The starting design is a 70-residue, four-helix minibinder set against adenosylcobinamide kinase from the Cyanobacteriota/Melainabacteria group. All structures and binding effects here are computed, not measured.

Target sequence: MLNSKITKVSGFKAKLGPGEIEKLSNTAKIHGLSNLTLITGGARSGKSLLAEQLGRESETPVVYLATMEEMHDDPETIMRIDLHRSRRPDDWTTIEAPFNLSDAILKLSDQKQTCIIDCLSLLISNILLKTNGEGTHFPEAREEVLTEIGKVLNAMGQRQDVKFVAVTNEVGSGIVPENALARSYRDLLGETNQIVAQAANAVFLMCVGLKLQLK

Starting binder sequence: MITRRDLFRAVRAEAASDPELSAEADRILDDFLDDPADNSADFVERLFALYAALVGDGNFEDIFAYARRR

Here is the predicted structure of the unmutated complex.
């Protein structure tokens, strides 16, 4: 078993407005969300499969919060999307939340249930693409991401009737991307993974289809 | 607001007259849909590269401005 205090969000620095600094400070102090399990791993590591397994093994209704936005409305693209999505049990509720995931969490029905979030890494990517398209510079884009992650963690704390299983991507030690947006994504994903992992009750690393419990 | 969908749709439509570039756009989408959590960064990088191939002479107009015109 890992030590209960592995990493604090010490040394985290951000240039934010006064209200945003207070928000992040409160979020960074969220520890021991007893209702949050985080699953991370690389490509094809089995992280989504583990999340689905935990949902199947739960004794509660399951809600799937998908952060992937609808990609296109033409028939061929819809068919490709349908082919990729056919695995989930029919009795799970799916809610699409490519943005404002915190709001989606707060709006879950009032009942004991399991909520699978697939995935936090895609949520971060969605926000970065939006802010880049608006001409927003990285410090402000980073602020928007961290604010939403803080709101997500806060919403989970308010919904103790829900057991959360969140999927994220492991930030590899690979080559630094040449594209500035991709570099920003990689850096910010690493930051948010640390924040979420610090708050989570359990953290699993998936590797080659096997799980390693980190927390 | 310009989304991942808007970017993909615009670039794919521009690539439609070139079978190889159109096929690359389809591969970018298929790979992303196979594992969105893992492939989100690759999707963006490959889409930017495809856009660069479409406009030639480097990226005089950023991909977001291009997508907005579409």
């Amino acid at each position: 078993m890992l030590n209960s205090k592995i990493t604090k969000v010490s040394g985290f620095k951000a240039k934010l407005g006064p209200g945003e600094i207070e928000k992040l400070s409160n979020t960074a102090k969220i520890h021991g969300l007893s209702n949050l399990t985080l699953i991370t791993g690389g490509a094809r590591s089995g992280k989504s499969l583990l999340a689905e397994q935990l949902g199947r093994e739960s004794e509660t209704p399951v809600v799937y919060l998908a952060t992937m936005e609808e990609m296109h409305d033409d028939p061929e693209t819809i068919m490709r999307i349908d082919l990729h999505r056919s695995r989930r049990p029919d009795d799970w509720t799916t809610i699409e939340a490519p943005f404002n995931l915190s709001d989606a969490i707060l709006k879950l029905s009032d009942q004991k249930q399991t909520c699978i979030i697939d995935c936090l890494s895609l949520l971060i990517s969605n926000i970065l693409l939006k802010t880049n398209g608006e001409g927003t510079h990285f410090p402000e884009a980073r602020e928007e991401v961290l604010t939403e992650i803080g709101k997500v963690l806060n919403a989970m704390g308010q919904r103790q009737d829900v057991k959360f299983v969140a999927v994220t991507n492991e930030v590899g030690s690979g080559i630094v991307p040449e594209n500035a947006l991709a570099r920003s994504y990689r850096d910010l994903l690493g930051e948010t993974n640390q924040i979420v992992a610090q708050a989570a009750n359990a953290v699993f690393l998936m590797c080659v289809g096997l799980k390693l419990q980190l927390k | 607001m310009i989304t991942r969908r808007d970017l993909f749709r615009a670039v794919r439509a521009e690539a439609a007259s070139d079978p190889e570039l159109s096929a690359e756009a389809d591969r970018i989408l298929d790979d992303f849909l196979d594992d969105p959590a893992d492939n989100s960064a690759d999707f963006v990088e490959r889409l930017f590269a495809l856009y660069a191939a479409l406009v030639g002479d480097g990226n005089f107009e950023d991909i977001f401005a291009y997508a907005r015109r579409r």

The binder's first helix lies near target Met71. Its second presents acidic side chains to target Arg44 and Arg80. The third runs from target Lys47 toward Leu181 and Tyr185, and the fourth touches the target loop around Gly133. This design is the first lead, and each round modifies the current lead.

## Round 1

Benchmarked against the current lead, Arg4→His + Pro36→Leu + Val44→Trp ranks lower for predicted binding. Arg4 hydrogen-bonds to target Glu69, Ser125 and Asn126, Pro36 rests on target Met68 and Leu122, and Val44 meets target Leu129. Tryptophan may be too bulky here, but the variant cannot be placed reliably, so the cause stays open.

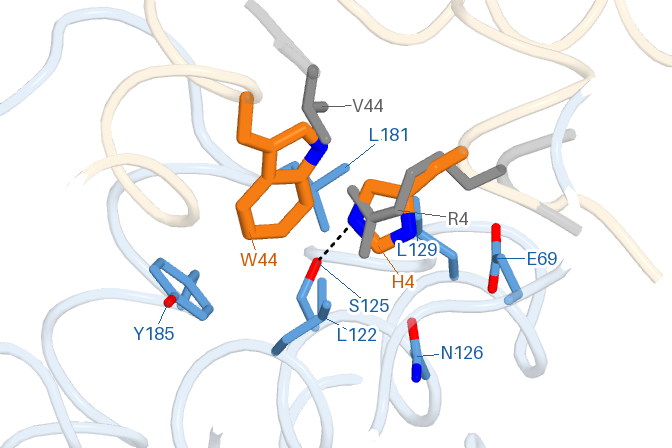
Arg4→His and Val44→Trp near target Glu69, Ser125 and Leu129, with old side chains gray, new ones orange and target residues blue. Only one of the repeated predictions is pictured each time, with dashes for its possible hydrogen bonds; the text counts only contacts that most of the models share.

## Round 2

Calculations indicate that Met1→Ile + Asp26→Gln + Phe48→Thr disfavors complex formation. In the lead, Met1 touches target Phe99 and Lys130, Asp26 pairs with target Arg80, and Phe48 leans on target Leu181. Removing a charge and an aromatic ring could both hurt, though no dependable pose emerges to show it.

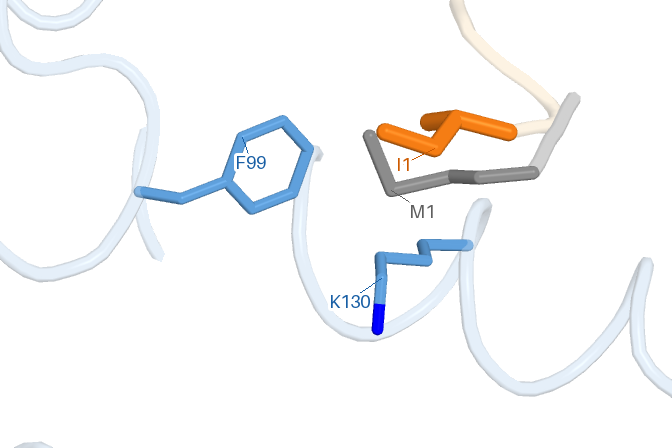
Met1→Ile beside target Phe99 and Lys130.

## Round 3

In silico, Ala37→Thr should raise affinity. Alanine, early in helix 3, touches target Cys119. Threonine instead fits against target Ser48, Asp118 and Val167 and hydrogen-bonds to Asp118. Its methyl and hydroxyl groups seem well matched to this partly polar pocket. The binder also shifts, loosening its contact with target Met71 while its Asp31 gains a salt bridge to target Arg44. This variant becomes the lead.

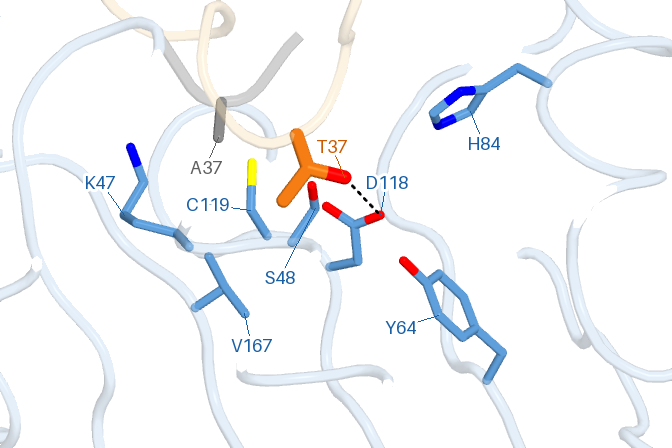
Ala37→Thr among target Ser48, Asp118, Cys119 and Val167.

## Round 4

With Pro36→His + Ala52→Leu + Phe60→Leu, the modelled complex forms far less readily. The lead sets Pro36 against target His84, Ala52 against target Asn179, and Phe60 against target Leu128 and Leu181. Proline suits the start of a helix, and replacing it might disturb neighboring Thr37. Without a trustworthy pose, however, no swap can be singled out.

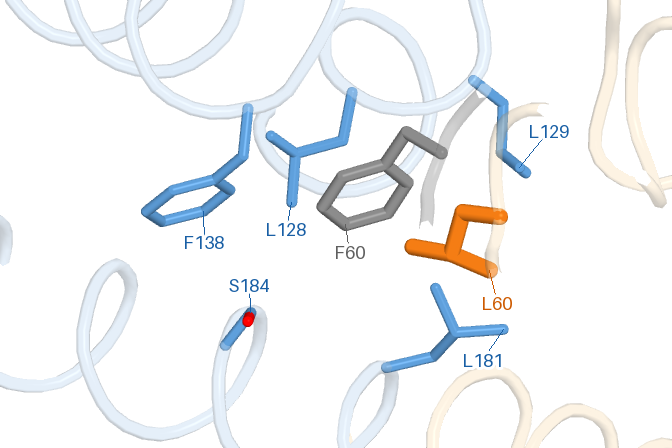
Phe60→Leu near target Leu128 and Leu181, with the variant laid onto the earlier design's pose.

## Round 5

Asp42→Leu + Glu45→Asp + Phe64→Thr is predicted to underperform the current lead by a wide margin. Asp42 only grazes target Ala43, whereas Glu45 lies on target Ala182 and Tyr185, and Phe64 on target Thr131 and Asn132. Shorter side chains might fall short of those surfaces, but the variant's placement is too uncertain to tell.

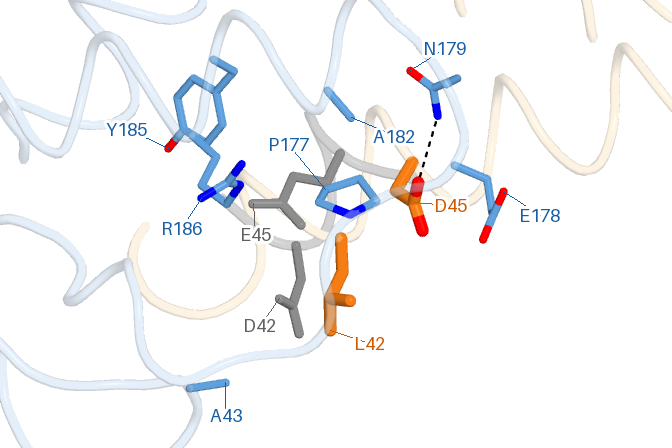
Glu45→Asp and Asp42→Leu near target Ala43, Ala182 and Tyr185.

## Round 6

Introduced into this binder, Ile2→Asn + Asn59→Thr + Phe64→Leu is a predicted setback. Ile2 brushes target Leu129 and Lys130, while asparagine moves to target Glu69 and the Glu70 backbone. Neighboring binder Met1 loses its contacts with target Phe99 and Lys130. Leu64 makes weaker contact than phenylalanine, and position 59 has no lasting partner either way. The rearranged N-terminus is one plausible cost.

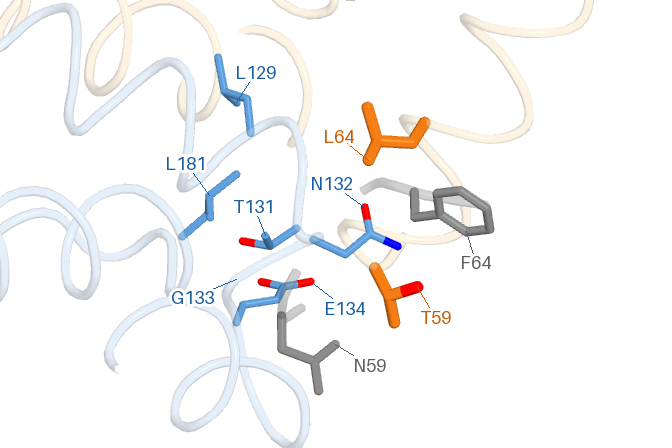
Phe64→Leu and Asn59→Thr near target Thr131, Asn132 and Gly133.

## Round 7

Compared with the current lead, Arg4→Leu + Arg5→Ser + Phe60→Leu ranks higher for predicted binding. Leu4 gives up arginine's hydrogen bonds but stays on target Leu129. Ser5 loses a salt bridge to target Asp73 and merely skims target Met71. Leu60 keeps target Leu128 and Leu181 and adds Asn132.

The lost polar contacts do not explain the gain, although leucine may suit the nonpolar surroundings better than a charged arginine. All three swaps are carried forward. Phe60→Leu also appeared in round 4, a reminder that a group's result is no verdict on each member.

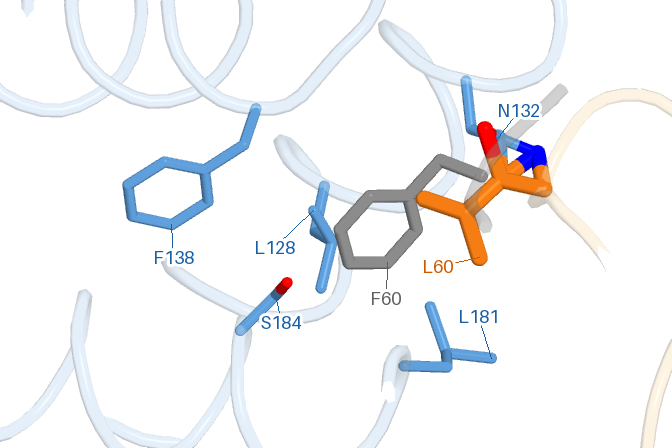
Phe60→Leu among target Leu128, Asn132 and Leu181.

## Round 8

The calculations show Leu29→Arg + Ala49→Ser + Ala67→Ile favoring complex formation. On helix 2, Leu29 hardly reaches target Thr77, but arginine forms a salt bridge with target Asp74. Ser49 turns a faint contact with target Asn179 into a hydrogen bond. Position 67 stays clear of the target. The new polar pairings probably help, though neither is tested alone, and binder Asp30 now sits near the like-charged target Glu76. This variant takes the lead.

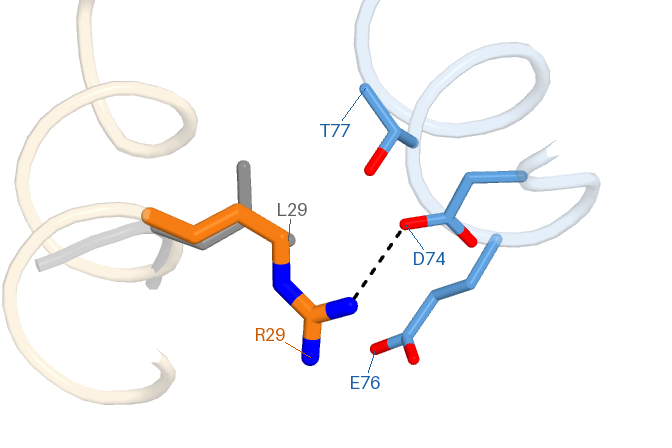
Leu29→Arg near target Asp74, Glu76 and Thr77.

## Round 9

In silico, Phe64→Leu should leave affinity about the same. Phenylalanine on helix 4 rests against target Gly133, while leucine only brushes Asn132 and Gly133. The ring therefore appears to contribute little in this lead, which keeps Phe64.

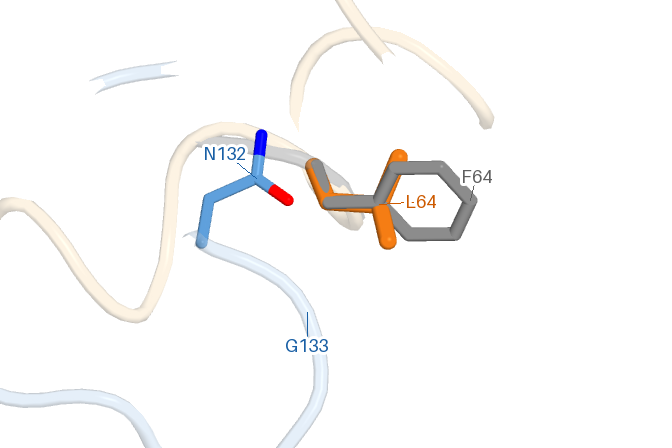
Phe64→Leu beside target Asn132 and Gly133.

## Round 10

After Ser5→Val, the complex is expected to form less readily. Serine now lies against target Met71, whereas valine contacts target Met68 and Glu69. Farther away, binder Glu45 loses target Arg186. Valine's branched side chain is a poor helix former and may reposition helix 1, so extra nonpolar contact need not help. Ser5 stays.

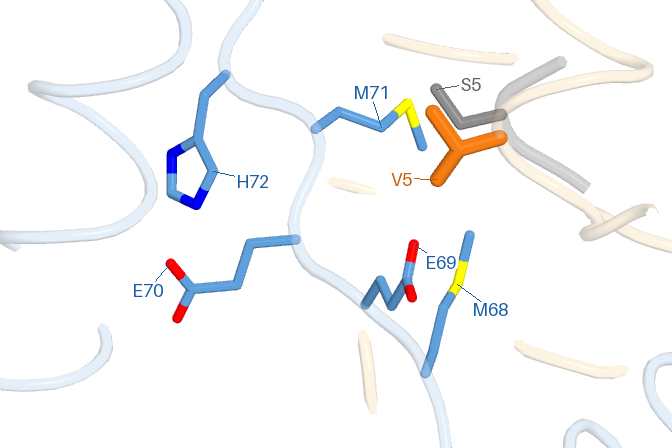
Ser5→Val near target Met68, Glu69 and Met71.

## Round 11

Ile2→Pro + Asp62→Glu + Phe64→Leu underperforms the current lead in the predictions. Proline gives up isoleucine's contact with target Leu129 and scarcely reaches target Phe99. Neither Glu62 nor Leu64 holds a target partner, and binder Leu60 loses target Leu128 and Phe138. Phe64→Leu alone was neutral, so suspicion falls on the other swaps, especially the loss of Ile2's nonpolar contact.

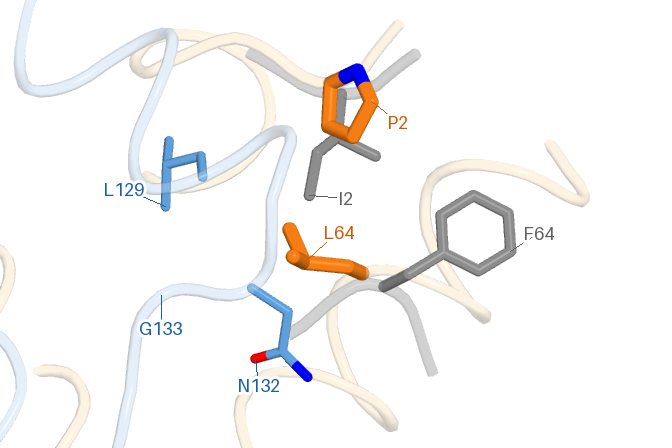
Phe64→Leu and Ile2→Pro near target Leu129, Asn132 and Gly133.

## Round 12

Leu33→Tyr + Asp38→Leu + Glu45→Leu is a large predicted setback. In the lead, Asp38 hydrogen-bonds to the target backbone from Ser45 through Ser48 and forms a salt bridge with target Lys47. This stretch resembles a phosphate-binding loop, whose backbone amides welcome a negative charge. Leucine loses that network, the likeliest cause of the drop. Tyr33 keeps its predecessor's contacts with target Thr77, Arg80 and Ile81 and adds Met71, while Leu45 trades target Arg186 for Ala182.

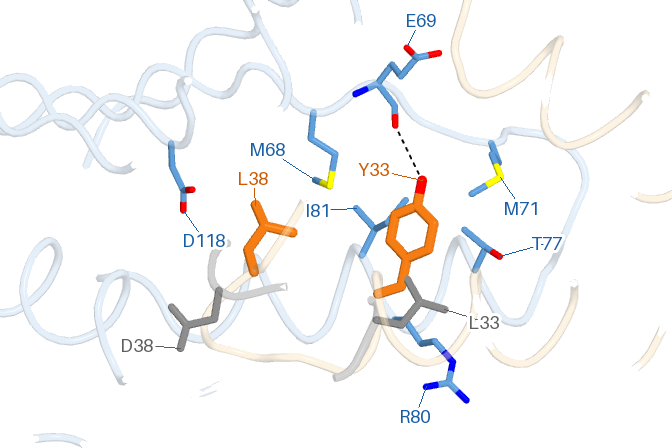
Asp38→Leu and Leu33→Tyr, with target Met71, Thr77, Arg80 and Ile81.

## Round 13

Against the current lead, Phe8→Leu + Asp38→Lys + Ala41→Arg ranks far lower for predicted binding. Lysine brings a positive charge to the same loop and retains only a contact with target Arg44. Ala41 sits against target Asn169; arginine reaches further, bonding to the backbone of target Glu170 and Ser173, but approaches the positive target Arg186. Leu8 loses phenylalanine's contact with target Met71. Each could contribute, though the missing Asp38 network echoes round 12.

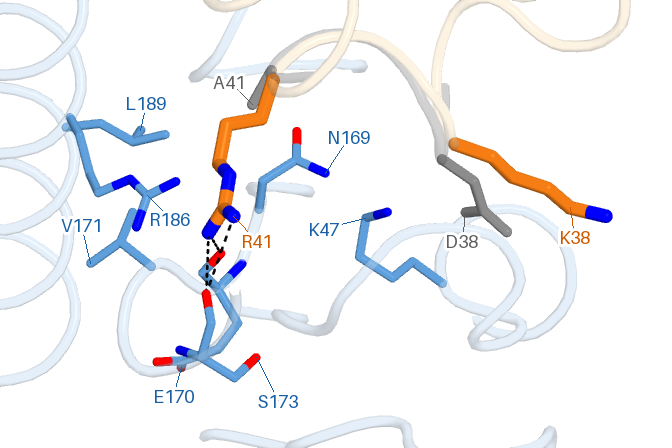
Asp38→Lys and Ala41→Arg near target Lys47, Asn169 and Arg186.

## Round 14

By calculation, Thr37→Lys + Glu45→Ala + Gly58→Trp strongly disfavors complex formation. Lys37 gains a salt bridge to target Glu52 and a hydrogen bond to target Tyr64, but loses threonine's Asp118 hydrogen bond and Val167 contact. Ala45 sheds most of glutamate's packing on target Tyr185 and Arg186. Trp58 touches target Ala180, replacing a loop glycine that grazed Leu181. The new contacts evidently fail to repay the costs, which cannot be assigned to one swap.

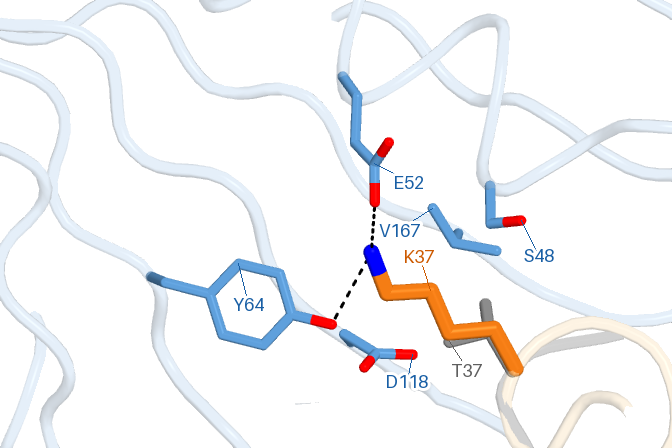
Thr37→Lys among target Glu52, Tyr64, Asp118 and Val167.

## Round 15

In silico, Asp30→Trp + Val44→Arg + Ile63→Met should lower affinity sharply. Asp30, despite its proximity to target Glu76, forms a salt bridge with target Arg80. Val44 nestles against target Ser125 and Tyr185, and Ile63 against target Leu129. No reliable pose is found. As in round 1, a large side chain at binder position 44 may not fit, but neither round isolates it.

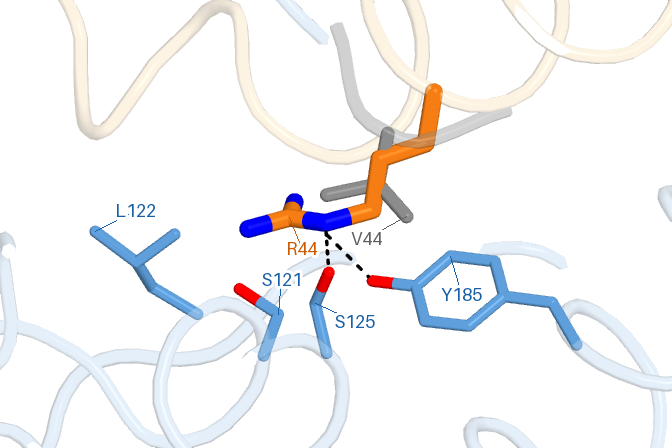
Val44→Arg near target Leu122, Ser125 and Tyr185.

## Round 16

Upon Gly58→Leu, the modelled complex forms far less readily. Both residues make only glancing contact with target Leu181, so direct contacts explain little. Glycine can adopt backbone angles that leucine resists, and the turn before helix 4 may need them. Elsewhere, binder Ile2 loses target Leu129 and binder Tyr51 loses target Leu181. Gly58→Trp may have hurt similarly in round 14.

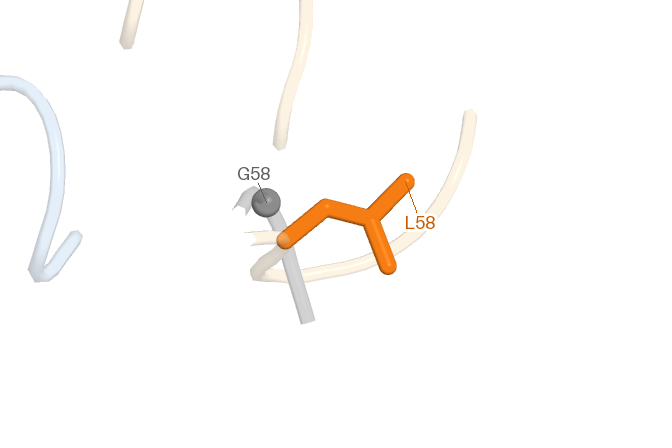
Gly58→Leu, with no target residue close enough to be drawn.

## The resulting design

The best design overall comes from round 8 and carries Arg4→Leu + Arg5→Ser + Leu29→Arg + Ala37→Thr + Ala49→Ser + Phe60→Leu + Ala67→Ile. It is predicted to bind far better than the start, with a confidently modelled interface.

Final binder sequence: MITLSDLFRAVRAEAASDPELSAEADRIRDDFLDDPTDNSADFVERLFSLYAALVGDGNLEDIFAYIRRR

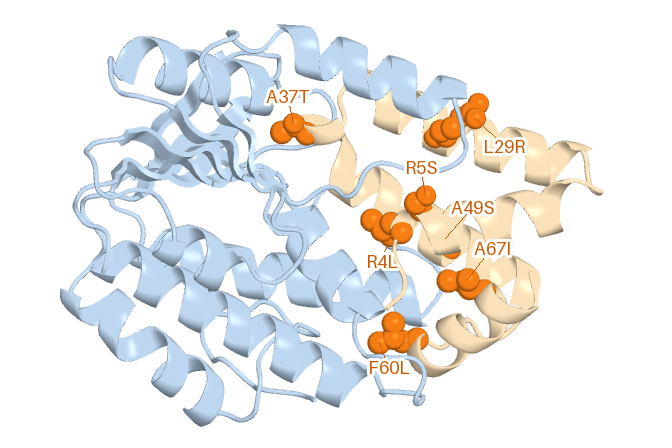
The final complex, with the target pale blue, the binder pale orange and side chains that differ from the start as orange spheres.

## What this target wants

The predictions favor a polar anchor at the start of helix 3: a small, hydroxyl-bearing Thr37 beside target Asp118, and a negative Asp38 in the loop around target Lys47. Thr37 is supported by a single swap, Asp38 by its contacts and grouped swaps.

Around this anchor, the favored design matches charges, with binder Asp30, Asp31 and Asp34 facing target Arg80 and Arg44, and binder Arg29 facing target Asp74. Binder Ser49 offers a hydroxyl to target Asn179. Nonpolar binder residues Ile2, Leu4, Val44, Phe48, Leu60 and Ile63 cover the surface around target Leu128, Leu129, Leu181 and Tyr185, while position 64 accepts phenylalanine or leucine.

The predictions argue most directly against replacing binder Gly58 with leucine or Ser5 with valine. More tentatively, they discourage removing the charge at binder position 38, lengthening 37, enlarging 44, or replacing Ile2, Pro36 or Glu45.